# Reading a minibinder's interface with PII

The target is nitrogen regulatory protein PII, a signalling protein that helps coordinate nitrogen metabolism. The site comprises two helical stretches and nearby loops, which an 88-residue minibinder meets with a sheet of four strands.

Target sequence: MKQIIAIIQPHRLDAVEHALQSLSHLPGFTLFQVRGHARGRGVGHLFAADEWNPDMHEHTALLMFCSDDIAQEVVEAIRSASHTGNTGDGLIAVSTVDDIVRIQSGERGNAAL

Starting binder: SAGMAFVLPDGKVEVSVLYRDEAGKFTNYIKTAPSTARSEEEVHAELRALALEVIARFEADTGHRLEADLDSSRLRDGRHSIEPRIVN

Structure prediction before any mutation:
Amino acid sequence: MKQIIAIIQPHRLDAVEHALQSLSHLPGFTLFQVRGHARGRGVGHLFAADEWNPDMHEHTALLMFCSDDIAQEVVEAIRSASHTGNTGDGLIAVSTVDDIVRIQSGERGNAAL
Amino acid sequence: SAGMAFVLPDGKVEVSVLYRDEAGKFTNYIKTAPSTARSEEEVHAELRALALEVIARFEADTGHRLEADLDSSRLRDGRHSIEPRIVN
Repeated sequence: MKQIIAIIQPHRLDAVEHALQSLSHLPGFTLFQVRGHARGRGVGHLFAADEWNPDMHEHTALLMFCSDDIAQEVVEAIRSASHTGNTGDGLIAVSTVDDIVRIQSGERGNAAL
Repeated sequence: SAGMAFVLPDGKVEVSVLYRDEAGKFTNYIKTAPSTARSEEEVHAELRALALEVIARFEADTGHRLEADLDSSRLRDGRHSIEPRIVN
């Protein structure tokens, strides 16, 4: 089982939702607003005009839980739809989840998905 | 399948075609440009021009045609999306 967290630009959210809806089974997901700070470029680096400024920026976080077998398909859908080619496109993290419990039913593991 | 989006990021215009081929591979044909528009009509003209560029890139890359209604007068909260038709 996988947890997927994606930090994306807010204006790309509609494209990401569209891409996810095109999958055979849309995993449930949660959205929340976040503020991100860009990573440093090292001492003495000057930002070019085409670089993302390193101040605090609003992003959208997307949180998903899914089975192992669809995780890569989900990641590719999100990455492709959120991509602009500029700095500040964000990132996707995938981690292994040991257990998932559905609160309503008490179902565990893949049955809770 | 393809989804087409018209977006107004802060001070900019952006058009994308997100294409999924029969193998399930995604390709995003996207362009973002600074806006110089001073009216809604000028914004729609800028979006239309960008849309034609993005469609041309899609058609050159895939060999398919894209039929789409490029009328962006339906923008809501700086965005509009359509499902264009892919034609061989």

All structures and outcomes here are computed from models of the interface, and none is measured. Each mutant is built on the running best, initially the starting binder, and compared with it.

## Strand 1 and the target's H11 to H18 stretch

A5->F replaces a binder alanine that has no steady target contact. Per the model, binding moves sharply upward, and this becomes the running best. The ring lies against target D14, A15 and H18, probably covering surface that a methyl group cannot reach.

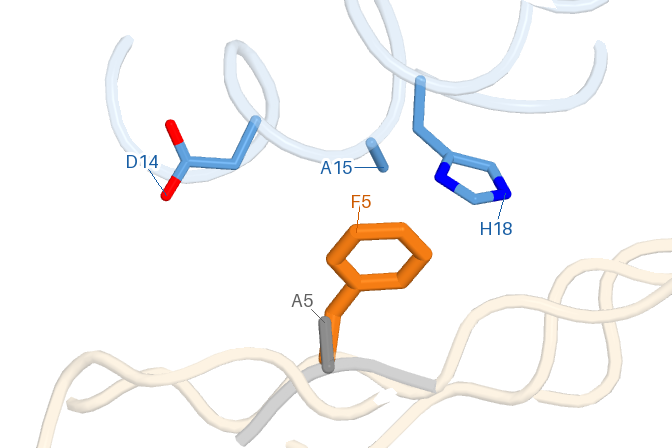
A5->F beside target D14, A15 and H18, with the old side chain gray, the new one orange and target residues blue. Dashes in these pictures mark polar contacts in a single prediction; the text goes by what most predictions agree on, which may be fewer bonds.

P9->F changes a proline resting against target H11. The predicted direction for binding is upward, and the substitution is kept. Phenylalanine touches the same histidine, so the contacts alone do not explain the gain.

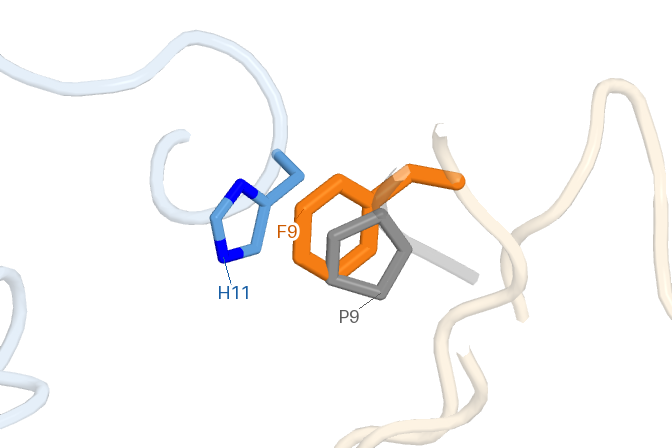
P9->F beside target H11.

A2->I + V7->A alters an alanine grazing target H18 and a valine against target H11. Modelled association is favored over the running best, and both carry forward. Binder I2 makes a backbone hydrogen bond to H18, while A7 still touches H11. Elsewhere, binder L18 trades target S80 for A15, binder R79 gains contact with H11, and binder E83 loses its hydrogen bond to H18. Neither substitution can be credited alone.

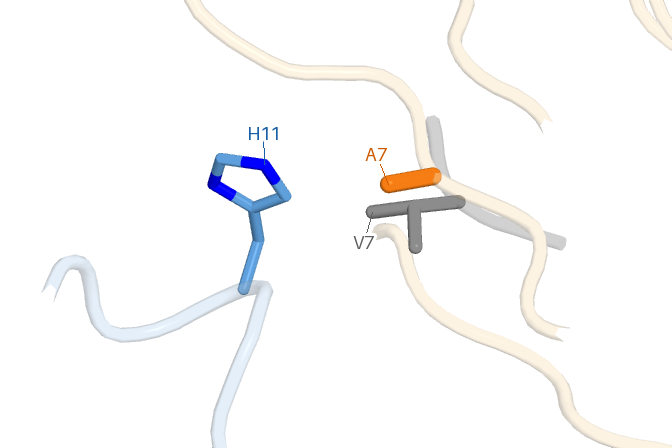
V7->A beside target H11.

G3->N adds a side chain where glycine only brushes target H18. Predicted engagement wanes, so glycine stays. Asparagine makes fuller contact with H18, but burying its amide without a hydrogen-bond partner may cost more than that contact returns.

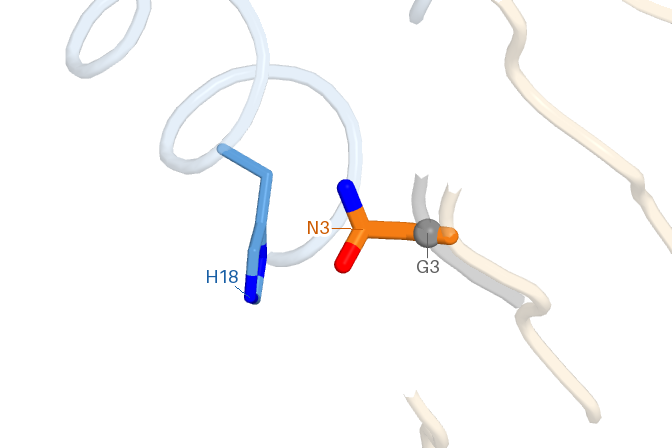
G3->N beside target H18.

## Across the sheet, around target H11, R12 and A81

E14->Q removes the charge from a strand 2 glutamate that touches and hydrogen-bonds to target H11 and forms a salt bridge with target R12. The short version: likely no change in predicted binding, and glutamate stays. Glutamine hydrogen-bonds to both residues, suggesting that a neutral group of equal reach can serve.

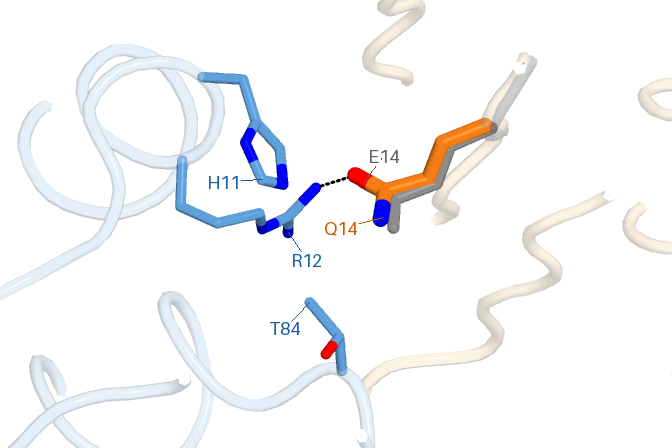
E14->Q with target H11, R12 and T84.

L18->R replaces a strand 2 leucine nestled among target A15, A19 and A81. Per the model, binding moves steeply downward, and the binder cannot be placed reliably. A long, charged side chain probably suits this nonpolar patch poorly.

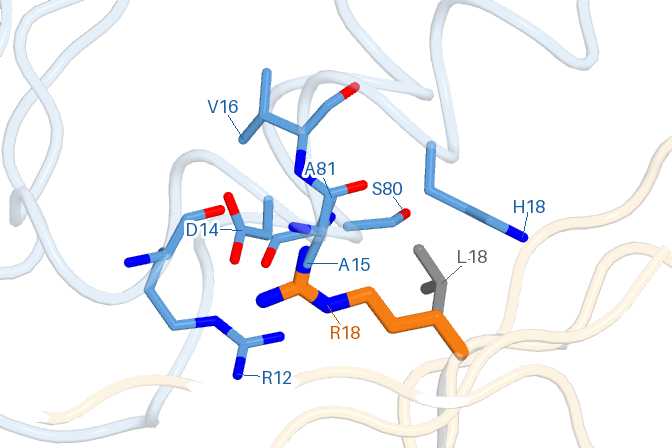
L18->R, laid onto the earlier design's pose, with target R12, D14, A15, V16, H18, S80 and A81.

F9->A + S16->G removes the ring against target H11 and the strand 2 hydroxyl that hydrogen-bonds to target R12. The computed direction for binding is far downward, with no dependable docked arrangement. Losing that bond or loosening the strand with glycine could be responsible, but the substitutions are not separated.

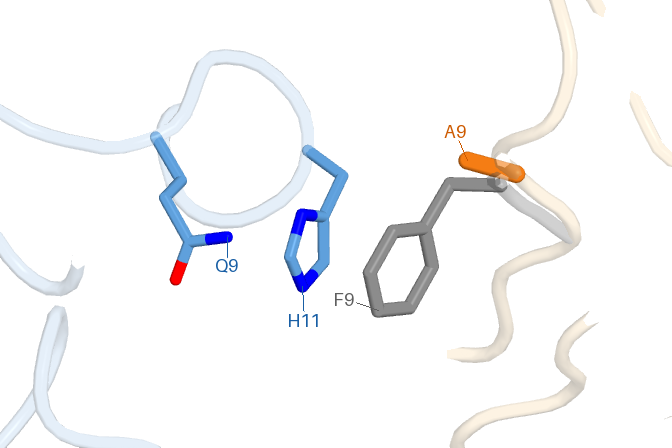
F9->A, laid onto the earlier design's pose, with target Q9 and H11.

N28->Q lengthens a strand 3 asparagine that hydrogen-bonds to the backbone of target S80 and H83. Predicted association is strongly disfavored relative to the running best, and the binder's placement is uncertain. Backbone partners have little freedom to move, so an extra methylene may put the amide out of register.

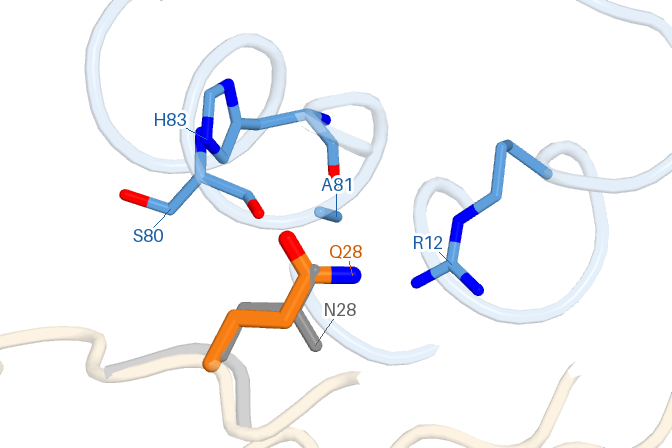
N28->Q, laid onto the earlier design's pose, with target R12, S80, A81 and H83.

E14->D shortens the binder glutamate spanning target H11 and R12. Modelled engagement wanes. Aspartate keeps the salt bridge to R12 but loses hold of H11. Read alongside the glutamine mutant, this suggests that reach matters more than charge here.

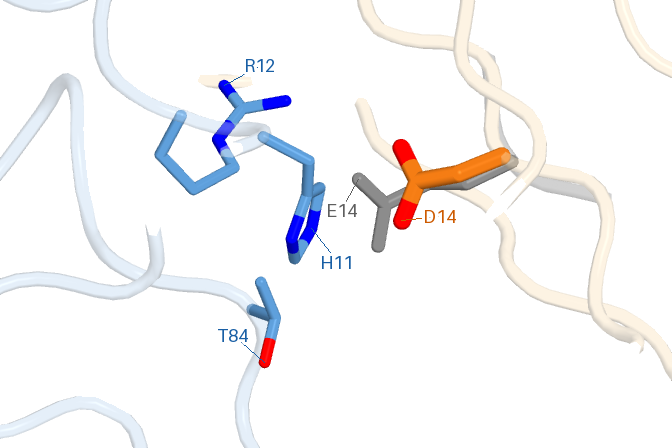
E14->D with target H11, R12 and T84.

## Along strand 1, from target H11 to S22

F9->Y adds a hydroxyl to the ring against target H11. In short, expect no change in binding, so phenylalanine stays. Tyrosine still meets H11 and its hydroxyl finds no new partner, while binder R79 loses contact with that histidine.

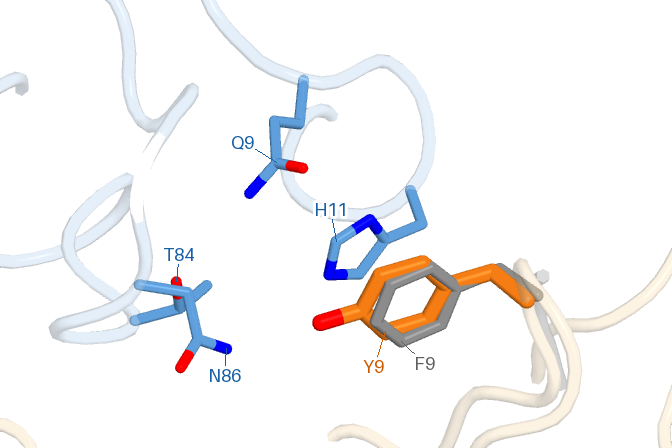
F9->Y with target Q9, H11, T84 and N86.

A7->L enlarges the alanine touching target H11. Per the model, binding moves far downward. Leucine still touches H11, but that histidine loses its hydrogen bond with binder E14 and its contact with binder R79. The added bulk plausibly disturbs how these neighbors fit together.

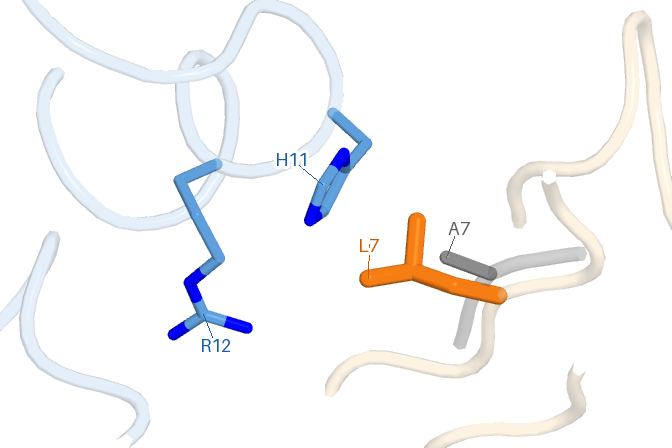
A7->L with target H11 and R12.

S1->M replaces the binder's terminal serine, which skims target H18 and S22. Predicted binding moves in neither direction, and serine is retained. Methionine lies more fully against both, but contact made by a potentially mobile chain end may be worth little.

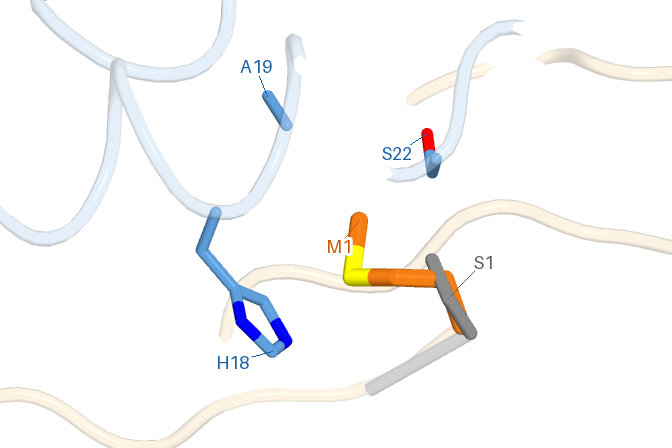
S1->M with target H18, A19 and S22.

## The helical face and its polar borders

F5->H + E14->S changes the ring covering target D14, A15 and H18, together with the glutamate holding target H11 and R12. Computed association is strongly disfavored. Binder H5 keeps D14 and A15 but misses H18, and binder S14 has no lasting contact. A new hydrogen bond from binder S81 to target D14 apparently cannot compensate, though each substitution's share of the loss is unknown.

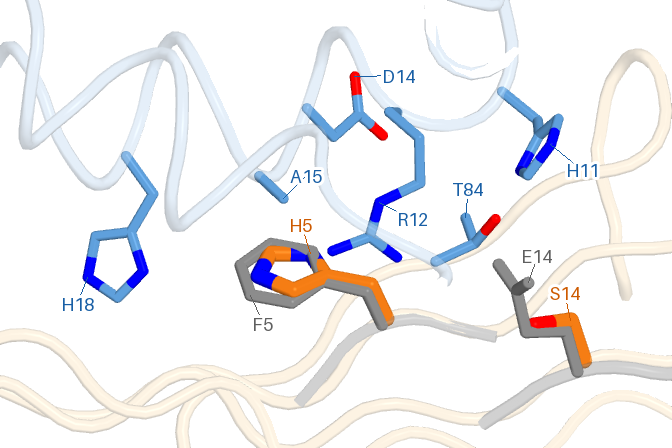
F5->H + E14->S with target H11, R12, D14, A15, H18 and T84.

L18->E puts an acid in place of the leucine against target A15, A19 and A81. Predicted engagement wanes sharply, and no trustworthy complex emerges. With both charges faring badly, the likely cause is the cost of burying a charged group among alanines.

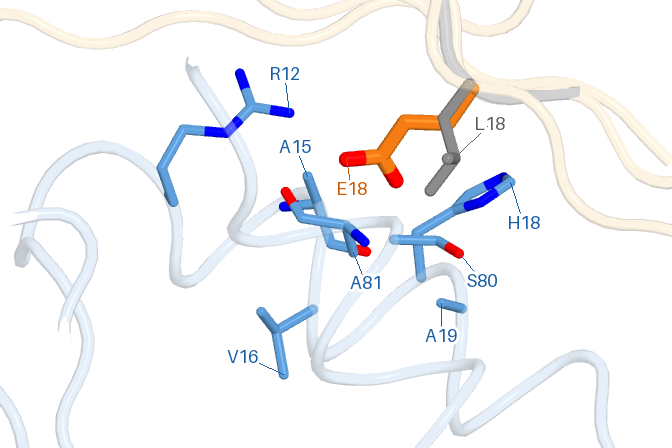
L18->E, laid onto the earlier design's pose, with target residues including A15, A19 and A81.

E14->S + R20->L replaces the glutamate at target H11 and R12, plus a strand 2 arginine that hydrogen-bonds to the target's S22 backbone and pairs with its E73. The short version: much worse predicted binding. Binder S14 makes no stable contact and L20 merely grazes S22, although binder S1 gains a hydrogen bond to S22. Losing polar anchors at both ends of the strand probably matters, but the arginine's contribution is not isolated.

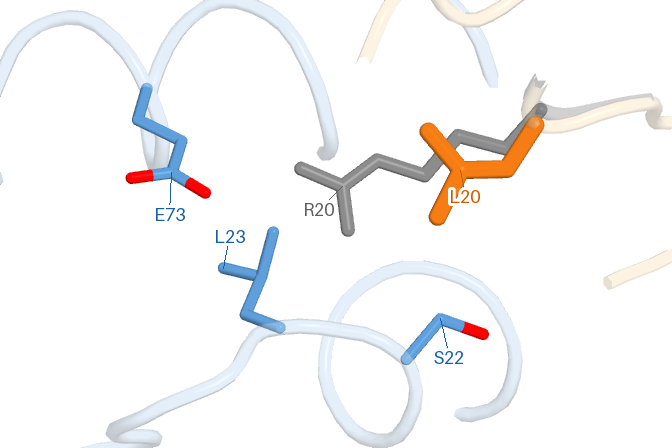
R20->L with target S22, L23 and E73.

N28->D swaps the amide bonded to the backbone of target S80 and H83 for a similarly sized carboxylate. Per the model, binding moves downward. Aspartate forms a salt bridge with target R12 and gives up the backbone bonds, perhaps because its side chain cannot donate a hydrogen bond.

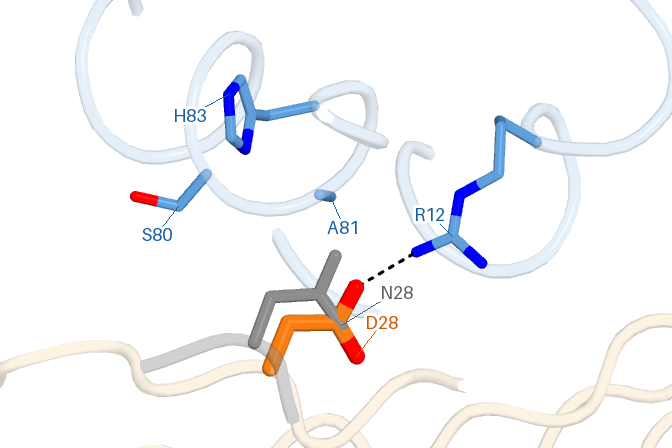
N28->D with target R12, S80, A81 and H83.

## Strands 1 and 2 along the target's H11 to S22 helix

S1->W puts a large ring where serine lightly touches target H18 and S22. The predicted direction for binding is downward. Tryptophan lies against target H18, A19 and S22, contacts that do not explain the loss. As with methionine, touching more surface brings no benefit.

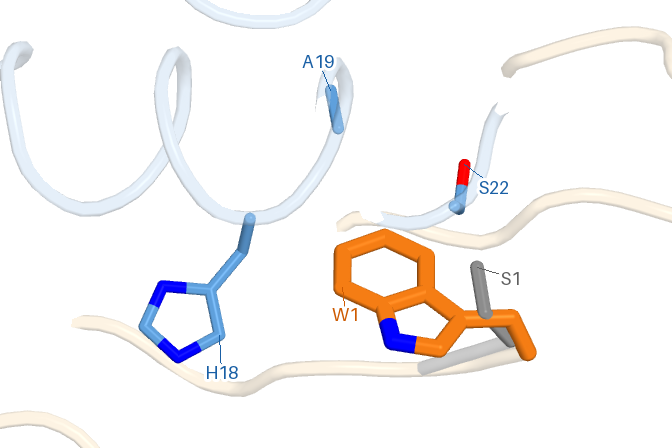
S1->W with target H18, A19 and S22.

S16->Y enlarges the serine hydrogen-bonded to target R12. Modelled association is strongly disfavored relative to the running best. Tyrosine presses against target R12 and A15 without that bond. Binder L18 shifts from target A15 to S80, and binder F26 gains target E76, suggesting that the ring nudges the sheet out of position.

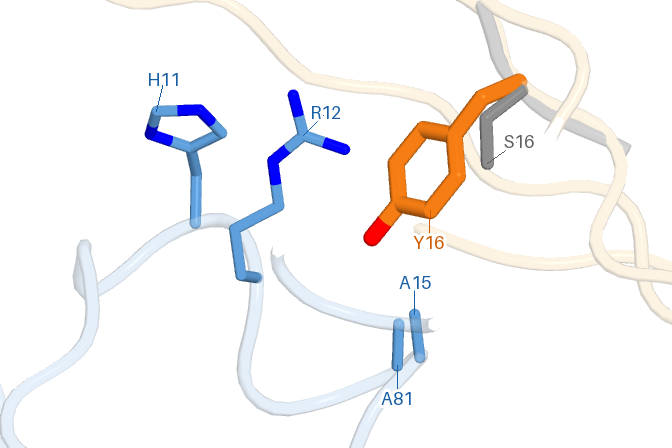
S16->Y with target H11, R12, A15 and A81.

F9->D exchanges the ring against target H11 for a small acid. Predicted engagement persists essentially unchanged, and phenylalanine stays. Aspartate also touches H11. Since a ring seems unnecessary, the earlier gain may have come from removing proline, which constrains the backbone.

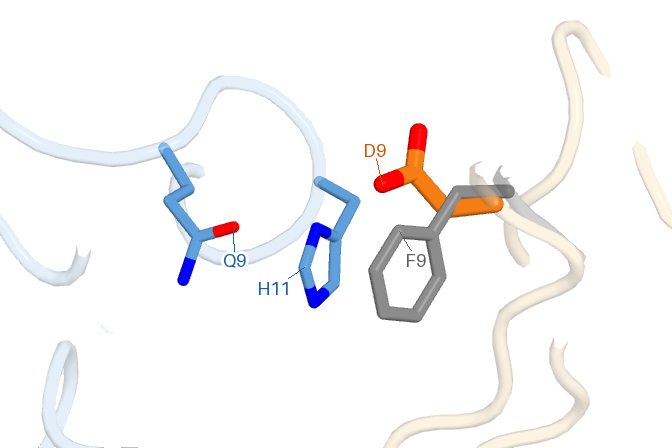
F9->D with target Q9 and H11.

## The whole interface

The best design overall carries A2->I + A5->F + V7->A + P9->F and is predicted to bind far better than the start, with a confidently modelled interface.

Final binder: SIGMFFALFDGKVEVSVLYRDEAGKFTNYIKTAPSTARSEEEVHAELRALALEVIARFEADTGHRLEADLDSSRLRDGRHSIEPRIVN

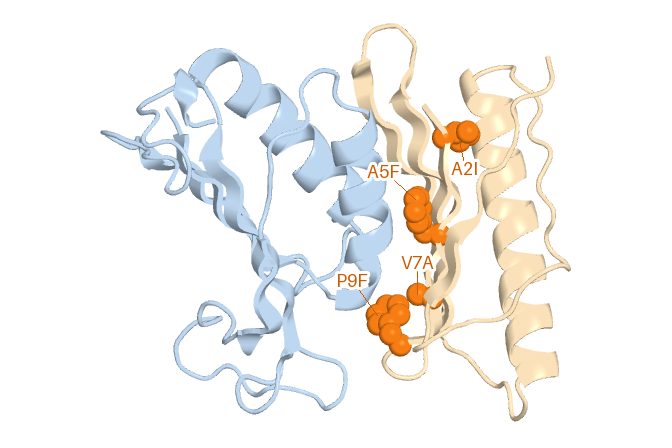
The final complex, with the target pale blue, the binder pale orange and side chains that differ from the start as orange spheres.

The predictions favor nonpolar cover for the target's helices: phenylalanine at binder position 5 over target D14, A15 and H18, and leucine at position 18 on the alanine patch. Isoleucine at 2 and alanine at 7 are favored as a pair. Binder F26 and I30 add nonpolar contact, and binder R79 pairs with target D14, though none of these three is varied.

Polar positions appear to need precise geometry. The models favor glutamate or glutamine at binder position 14 to reach target H11 and R12, serine at 16 for R12, and asparagine at 28 for the target backbone. Arginine at 20 looks worth keeping, on less direct evidence, while position 9 accepts phenylalanine, tyrosine or aspartate.

On the binder, the predictions argue against charge at 18, bulk at 7 or 16, a shorter side chain at 14, a longer or acidic one at 28, proline at 9, asparagine at 3 and tryptophan at 1.